Designing a minibinder against a PRORP pentacotripeptide-repeat region

An aspartate stands out at this site, a negative charge set among leucines on a helical surface. It belongs to our target, the pentacotripeptide-repeat region of a PRORP domain-containing protein from Pentapetalae. Every structure and outcome here is a computed prediction, untested by experiment.

The target sequence: MSAVKSVSSFRLASLLRCENDPSAAIKLFRNPDPEPTNPKKPFDYSLLCYDLIITKLGKSKMFDELDQVLLQLKTDTRIAPMEIIFCNVINFYGRGSLPSRALLLFDEMLQYRCEPTLKSVNSLLSALIKCGAFDKTREVLSSIE

The starting binder, 63 residues long: MSEEMKHKRRALIAFLKADGRAPELAEHIVKEMTDDDVDDEIENHSRKDPRLYQRFLREARGE

A model of the two together, with the target as the first chain:
Amino acid sequence: MSAVKSVSSFRLASLLRCENDPSAAIKLFRNPDPEPTNPKKPFDYSLLCYDLIITKLGKSKMFDELDQVLLQLKTDTRIAPMEIIFCNVINFYGRGSLPSRALLLFDEMLQYRCEPTLKSVNSLLSALIKCGAFDKTREVLSSIE
Amino acid sequence: MSEEMKHKRRALIAFLKADGRAPELAEHIVKEMTDDDVDDEIENHSRKDPRLYQRFLREARGE
């Protein structure tokens, strides 16, 4: 049955890449296969799809929608996200003056099956400094010691 | 893995990097793709933008 194939995560990635309106992009991400071959099977989102939508939402400062996507990623045990995705989100929070969200995400990375390294610590420190959150910056520096 | 499949994977990595994915993320994504996934994605890019696909293939071959 080659005429109608289930929508793959790579087709979703292609559609997301071409969508310049972040509000339309999140609607597409939430309903990626409107006519699924098996309506009982959840859509198997790829890491690429997550990175694409996260980047679009972060650049557009749509942080409530970004947080909803992150919650979905946290529970999607098929995915072991790479650290760079969290470094990017932490940077988006810093640019959005949301230091508490940056700190919370850093503290929760293990719940996403991702172990933070010095890369994540440096991203967090940079975001906190950009926000002028110097008390939080000192707390992070003290915890490394 | 065949030489042509190696070139296709390198072309996809180059495309993902050009599209704004971090280099290590682009490499990881393509590494996790099956050969069938790679062939499907190359066909999709060839249909949408044949000149862009040819550019990435040349880069993958070191040309």

That aspartate is the target's Asp51. Its neighbours Leu47, Leu48 and Leu52 join Met82, Ile84 and Ile85 in a hydrophobic patch, which faces the binder's first two helices and their connecting loop. The binder's third helix lies along the target's Phe10, Ser14 and Arg17. All mutations are in the binder, each mutant being built on, and compared with, the best design so far.

1. We begin in helix 4 with p.Pro50Tyr and p.Arg51Glu. The modelled interface improves. Neither position holds a steady target contact, before or after, but a hydrogen bond to the target's Ser14 passes from binder Lys48 to Asn44, as a backbone bond. Removing a proline may let the helix settle differently, though we cannot separate the two mutations. Both are carried forward.

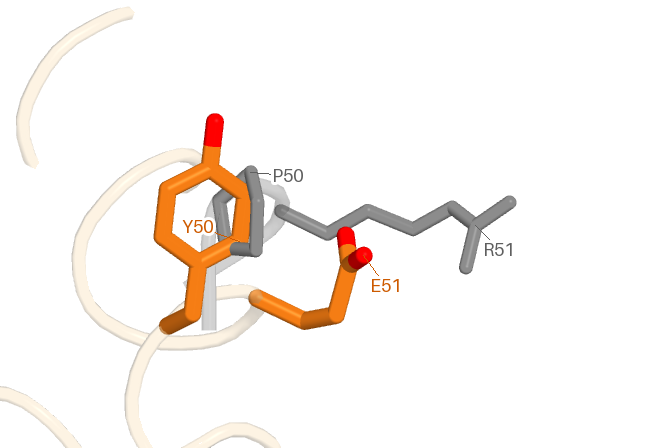
Here are p.Pro50Tyr and p.Arg51Glu, with old side chains gray and new ones orange; target residues, blue in these close-ups, are too distant to appear. Each close-up shows one of several predicted models, with close polar atoms joined by dashes; a bond that most other predictions lack is treated as absent in the text.

2. Next comes p.Ser46Met, in the loop before helix 4. The predicted effect is strongly negative. The serine only grazes the target's Cys18, and with methionine the binder cannot be placed reliably. So faint a contact explains little; perhaps the loop needs a small or polar residue.

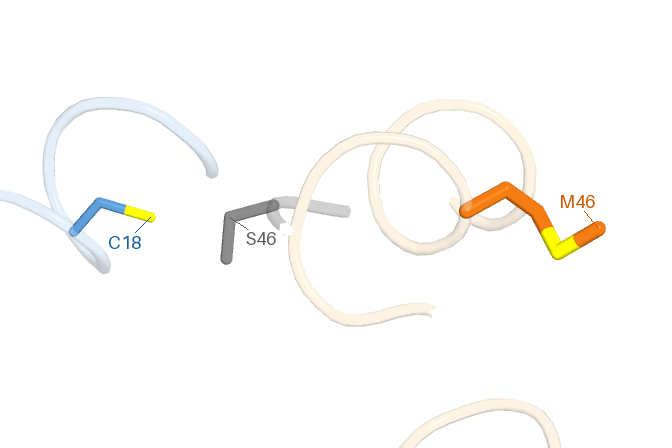
The p.Ser46Met mutant is laid onto the earlier design's pose, beside target Cys18.

3. With p.Arg21Tyr and p.Met33Glu, both in loops, predicted affinity decreases sharply. Binder Arg21 normally lies against the target's Leu48, Asp51 and Leu52, forming a salt bridge with the aspartate, while Met33 rests on target Phe10. Tyrosine lacks the charge and glutamate is much less hydrophobic, so either could explain why no dependable complex emerges.

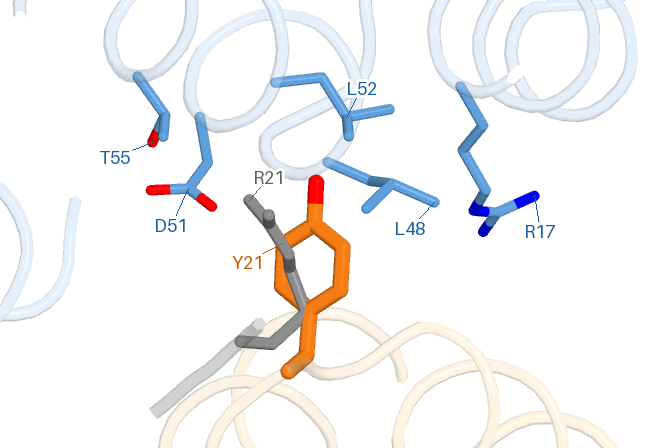
Target Arg17, Leu48, Asp51, Leu52 and Thr55 surround p.Arg21Tyr.

4. A single mutation in helix 2, p.Leu25Gln, is predicted to be highly deleterious. The leucine nestles among the target's Leu47, Asp51, Met82 and Ile85; with glutamine, the binder's placement becomes uncertain. The likely reason is the cost of burying a polar amide in largely greasy surroundings.

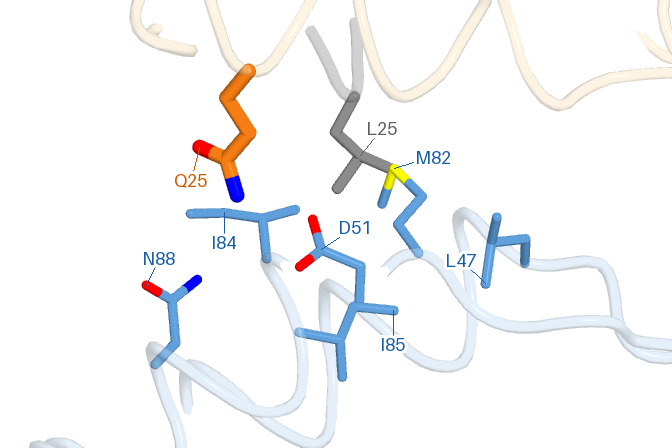
We see p.Leu25Gln among target Leu47, Asp51, Met82, Ile84, Ile85 and Asn88.

5. Now take p.Phe15Met, p.Arg21Met and p.Leu25Met together. The modelled interface deteriorates badly. No convincing arrangement replaces helix 1's Phe15 against target Arg17, the salt bridge from Arg21, or Leu25 in its patch. Methionine is hydrophobic, but offers no ring, charge or branched shape, and any of these losses might matter.

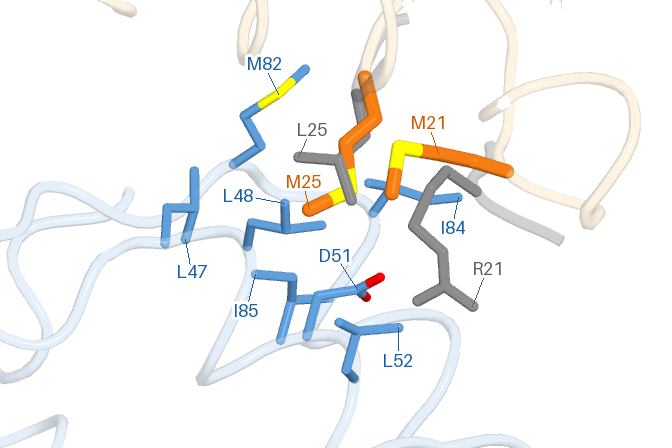
The mutations p.Leu25Met and p.Arg21Met face target Leu47, Leu48, Asp51, Leu52, Met82, Ile84 and Ile85.

6. On its own, p.Arg21Gly is predicted to be very harmful, and the binder has no clear position on the target. This isolates the arginine, whose design role appears twofold: its hydrocarbon stem covers the target's Leu48 and Leu52, and its positive tip pairs with Asp51. Glycine can do neither.

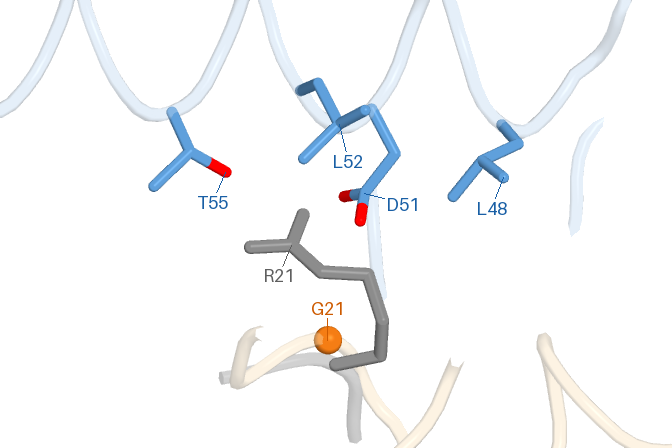
This view shows p.Arg21Gly with target Leu48, Asp51, Leu52 and Thr55.

7. In helix 3, p.Asp35Glu and p.Asn44Lys have a large negative predicted effect. Position 35 stays clear of the target. Asn44 had touched target Arg11 and made the backbone hydrogen bond to Ser14, whereas lysine merely brushes Ser8. Binder Leu25 also loses target Ile85. A positive side chain near Arg11 may unsettle the fit, although lysine is not tested alone.

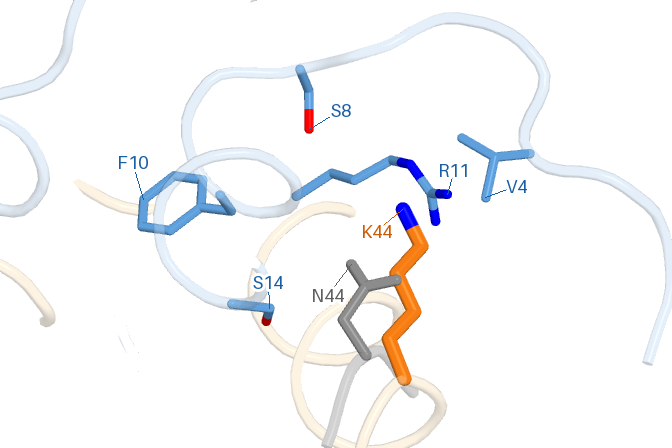
Target Val4, Ser8, Phe10, Arg11 and Ser14 are drawn around p.Asn44Lys.

8. Back in helix 2, p.Glu24Met makes predicted affinity decrease. In the best design so far, the glutamate lies on the target's Met82 and Ile84 and forms a salt bridge with Lys119. Methionine keeps only Met82. Extra hydrophobicity apparently does not repay the lost packing and charge pairing.

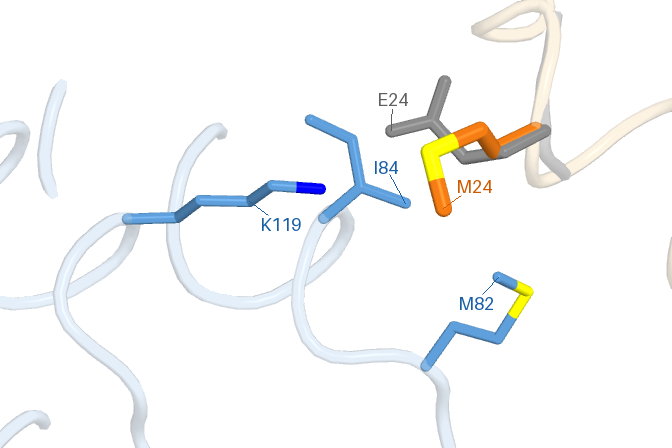
Here p.Glu24Met appears with target Met82, Ile84 and Lys119.

9. For p.Arg21Ser, the modelled interface deteriorates severely, leaving no trustworthy complex. Serine can hydrogen-bond, but it is uncharged and probably too short to cover the target's leucines or reach Asp51. Polarity alone seems insufficient.

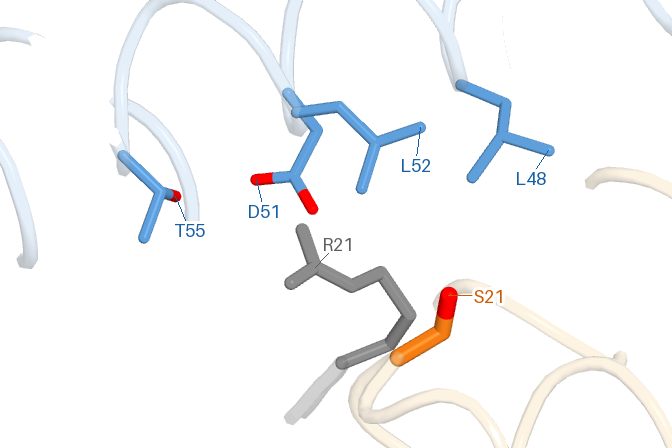
The mutation p.Arg21Ser is shown opposite target Leu48, Asp51, Leu52 and Thr55.

10. Then comes p.Arg47Lys, in helix 4, which is predicted to be highly beneficial. Neither side chain touches the target steadily, both are positive, and the only contact change is that binder Met33 leaves target Phe10. The contacts do not account for this gain. The lysine stays in the best design so far.

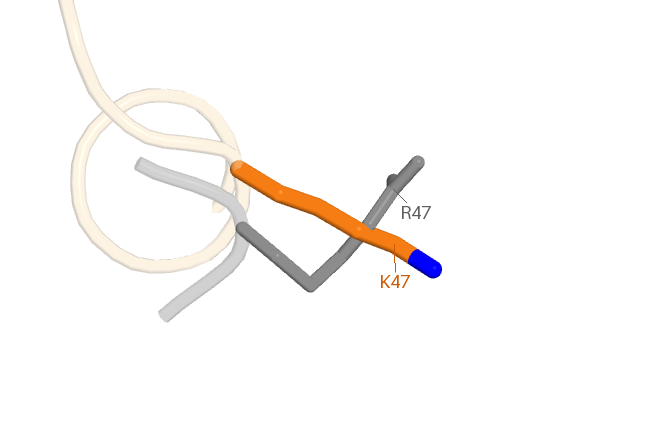
The mutation p.Arg47Lys has no target residue near enough to draw.

11. Combining p.Arg21Gln with p.Asp36Tyr, in helix 3, sends predicted affinity steeply down. Asp36 had no lasting target contact, and the mutant cannot be positioned with confidence. Glutamine's inability to form a salt bridge with target Asp51 is the likelier cause, though the tyrosine may contribute.

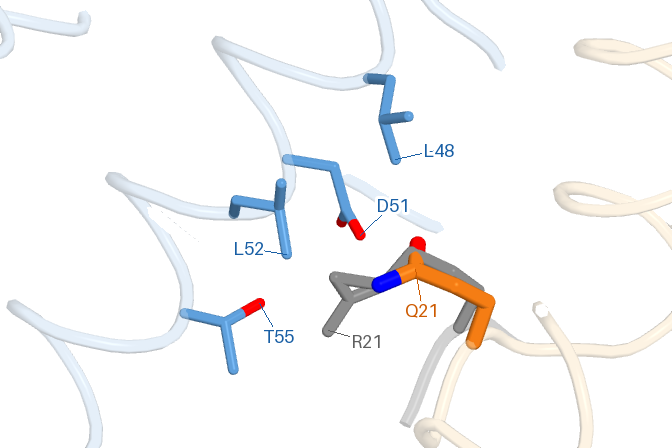
Target Leu48, Asp51, Leu52 and Thr55 frame p.Arg21Gln.

12. The helix 3 pair p.Asp37Gln and p.Asp40Glu is predicted to be deleterious. Yet both positions still lean on the target's Phe10, Glu40 adds a hydrogen bond to target Ser8, and binder Met33 regains Phe10. These contacts leave the decline unexplained: more contacts need not mean a better design.

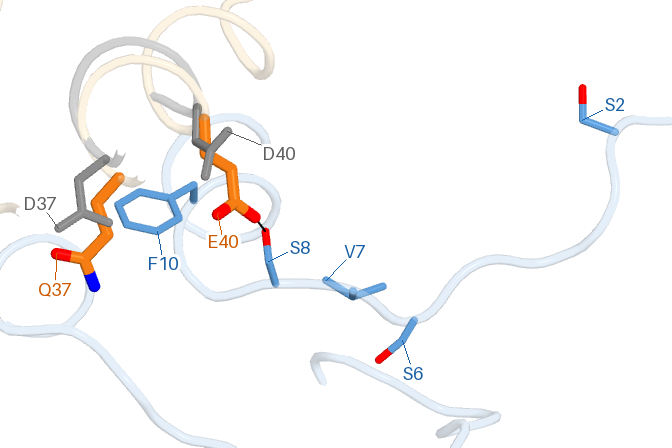
We see p.Asp40Glu and p.Asp37Gln near target Ser2, Ser6, Val7, Ser8 and Phe10.

13. With p.Ala22Ile, p.Glu24Gln and p.Asp36Arg, the predicted effect is heavily negative, and no reliable complex forms. Beforehand, binder Ala22 sits in a loop against target Ile84, Glu24 meets Met82 and Ile84, and Asp36 has no steady partner. Isoleucine could crowd the alanine's space, but the two charge changes are also suspects.

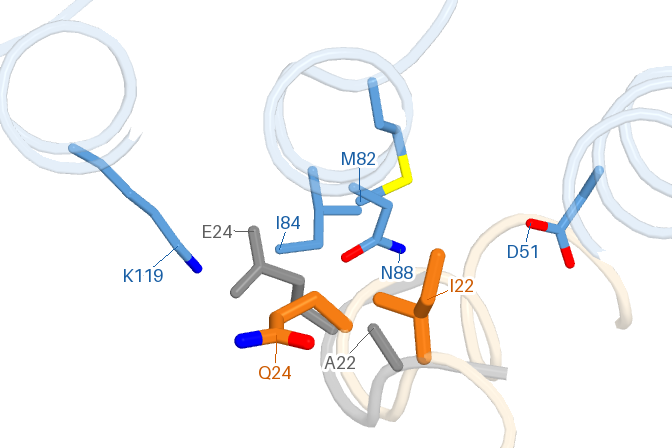
The mutations p.Ala22Ile and p.Glu24Gln are drawn with target Asp51, Met82, Ile84, Asn88 and Lys119.

14. Consider p.His7Leu in helix 1, p.Asp40Met in helix 3 and p.His45Met in the following loop. Together they are predicted to be helpful. Position 7 remains off the interface. Met40 meets the target's Phe10 as the aspartate did, and Met45 skims target Ser14 while losing histidine's faint touch on Arg17. Methionine may suit an aromatic neighbour, or leucine may steady its helix; nothing isolates either. All three are kept.

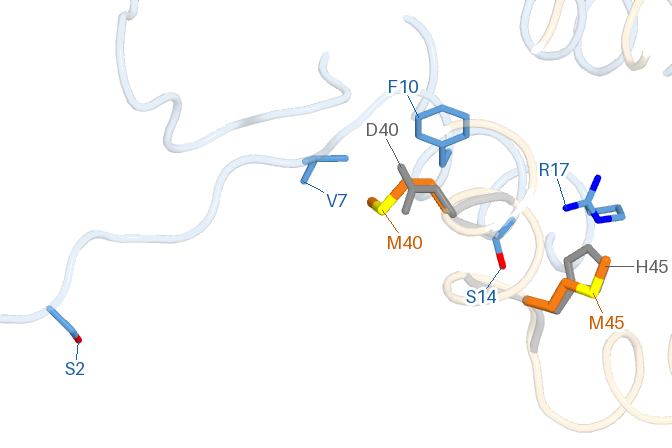
Here are p.Asp40Met and p.His45Met with target Ser2, Val7, Phe10, Ser14 and Arg17.

15. The set p.Asp37Gln, p.Glu41Ser and, at the C-terminus, p.Glu63Gln is predicted to be roughly neutral. Positions 37 and 41 in helix 3 keep touching target Phe10, and position 63 stays away. Serine gives up Glu41's salt bridge to target Arg17, so that bridge looks dispensable in this combination. The best design so far stands.

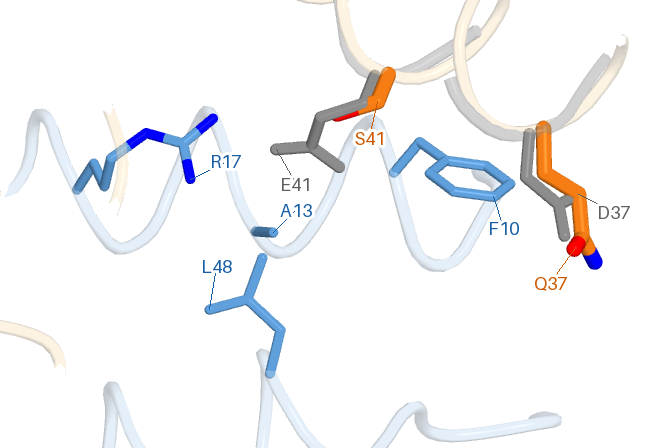
Target Phe10, Ala13, Arg17 and Leu48 accompany p.Glu41Ser and p.Asp37Gln.

16. Under p.Arg21Thr, p.Glu41Phe and p.Ser46Asp, the modelled interface deteriorates greatly. Phe41 trades the salt bridge for packing on the target's Ala13 and Leu48 and a backbone hydrogen bond to Ser14, while retaining Phe10. Asp46 settles against target Cys18, and binder Asp19 pairs with Arg17. However, Thr21 scarcely reaches target Asp51, binder Met40 and Asn44 leave Phe10, and Asn44 swaps its Ser14 bond for one to Arg11. The new contacts plausibly cannot make up for the missing arginine.

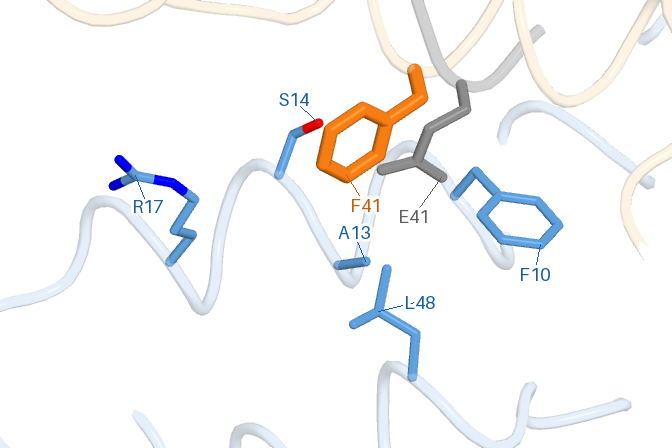
This view shows p.Glu41Phe among target Phe10, Ala13, Ser14, Arg17 and Leu48.

17. Pairing p.Met40Glu with p.Glu63Gln leaves predicted affinity essentially unchanged. Glutamate lies against target Phe10 as methionine did, and position 63 still has no steady contact. That weakens the idea that a hydrophobic residue at 40 drives the gain in mutant 14. Neither mutation is adopted.

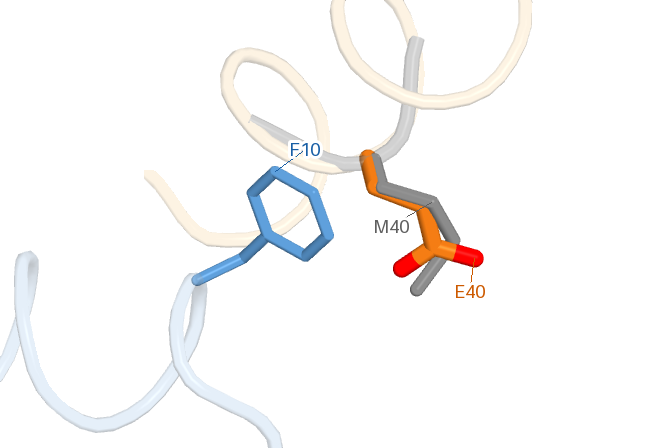
The mutation p.Met40Glu sits beside target Phe10.

18. The combination p.Arg21Phe, p.Leu25Asn and p.Asp37Ala is predicted to be extremely harmful, and the binder's placement is unresolved. Phenylalanine cannot pair with target Asp51, asparagine brings an amide to the hydrophobic patch, and alanine offers target Phe10 less surface. The first two echo earlier losses, though their shares are unknown.

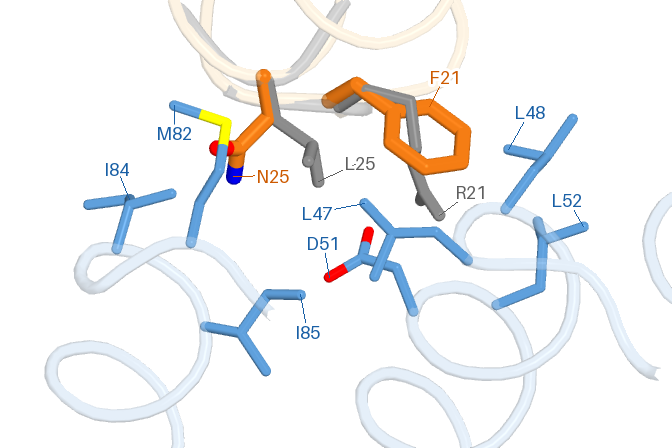
Laid onto the earlier design's pose, p.Arg21Phe and p.Leu25Asn face target Leu47, Leu48, Asp51, Leu52, Met82, Ile84 and Ile85.

The best design overall is mutant 14, carrying p.His7Leu, p.Asp40Met, p.His45Met, p.Arg47Lys, p.Pro50Tyr and p.Arg51Glu. Its modelled interface is confidently placed and greatly improved over the start, and includes a salt bridge from binder Asp49 to target Arg17.

Its sequence: MSEEMKLKRRALIAFLKADGRAPELAEHIVKEMTDDDVDMEIENMSKKDYELYQRFLREARGE

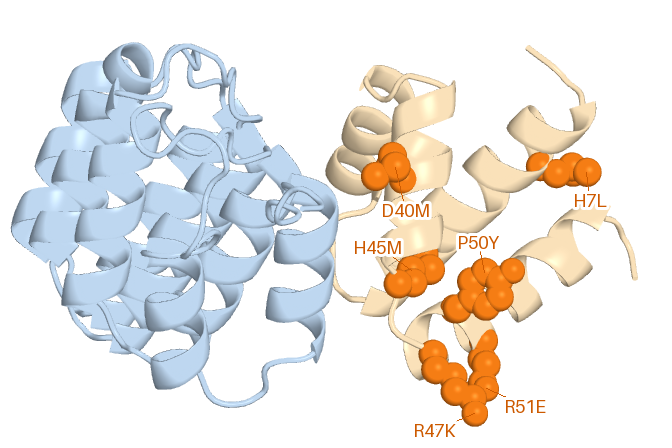
In the whole final complex, the target is pale blue and the binder pale orange, with side chains that differ from the start as orange spheres.

So what does this target want? The predictions favor, above all, arginine at binder position 21, long enough to cover the target's Leu48 and Leu52 and charged to meet Asp51, and a hydrophobic leucine at 25 against target Leu47, Met82 and Ile85. They prefer glutamate to methionine at 24, serine to methionine at 46, and lysine to arginine at 47. On weaker evidence, they favor keeping the binder's small Ala22 beside target Ile84 and its Asn44 beside Ser14. Positions 37, 40 and 41, around target Phe10, look more tolerant, depending on the combination, and the gains come largely from the margins of the interface or beyond it. What the predictions advise against is an uncharged residue at 21, a polar one at 25, or giving up either anchor for extra contacts elsewhere.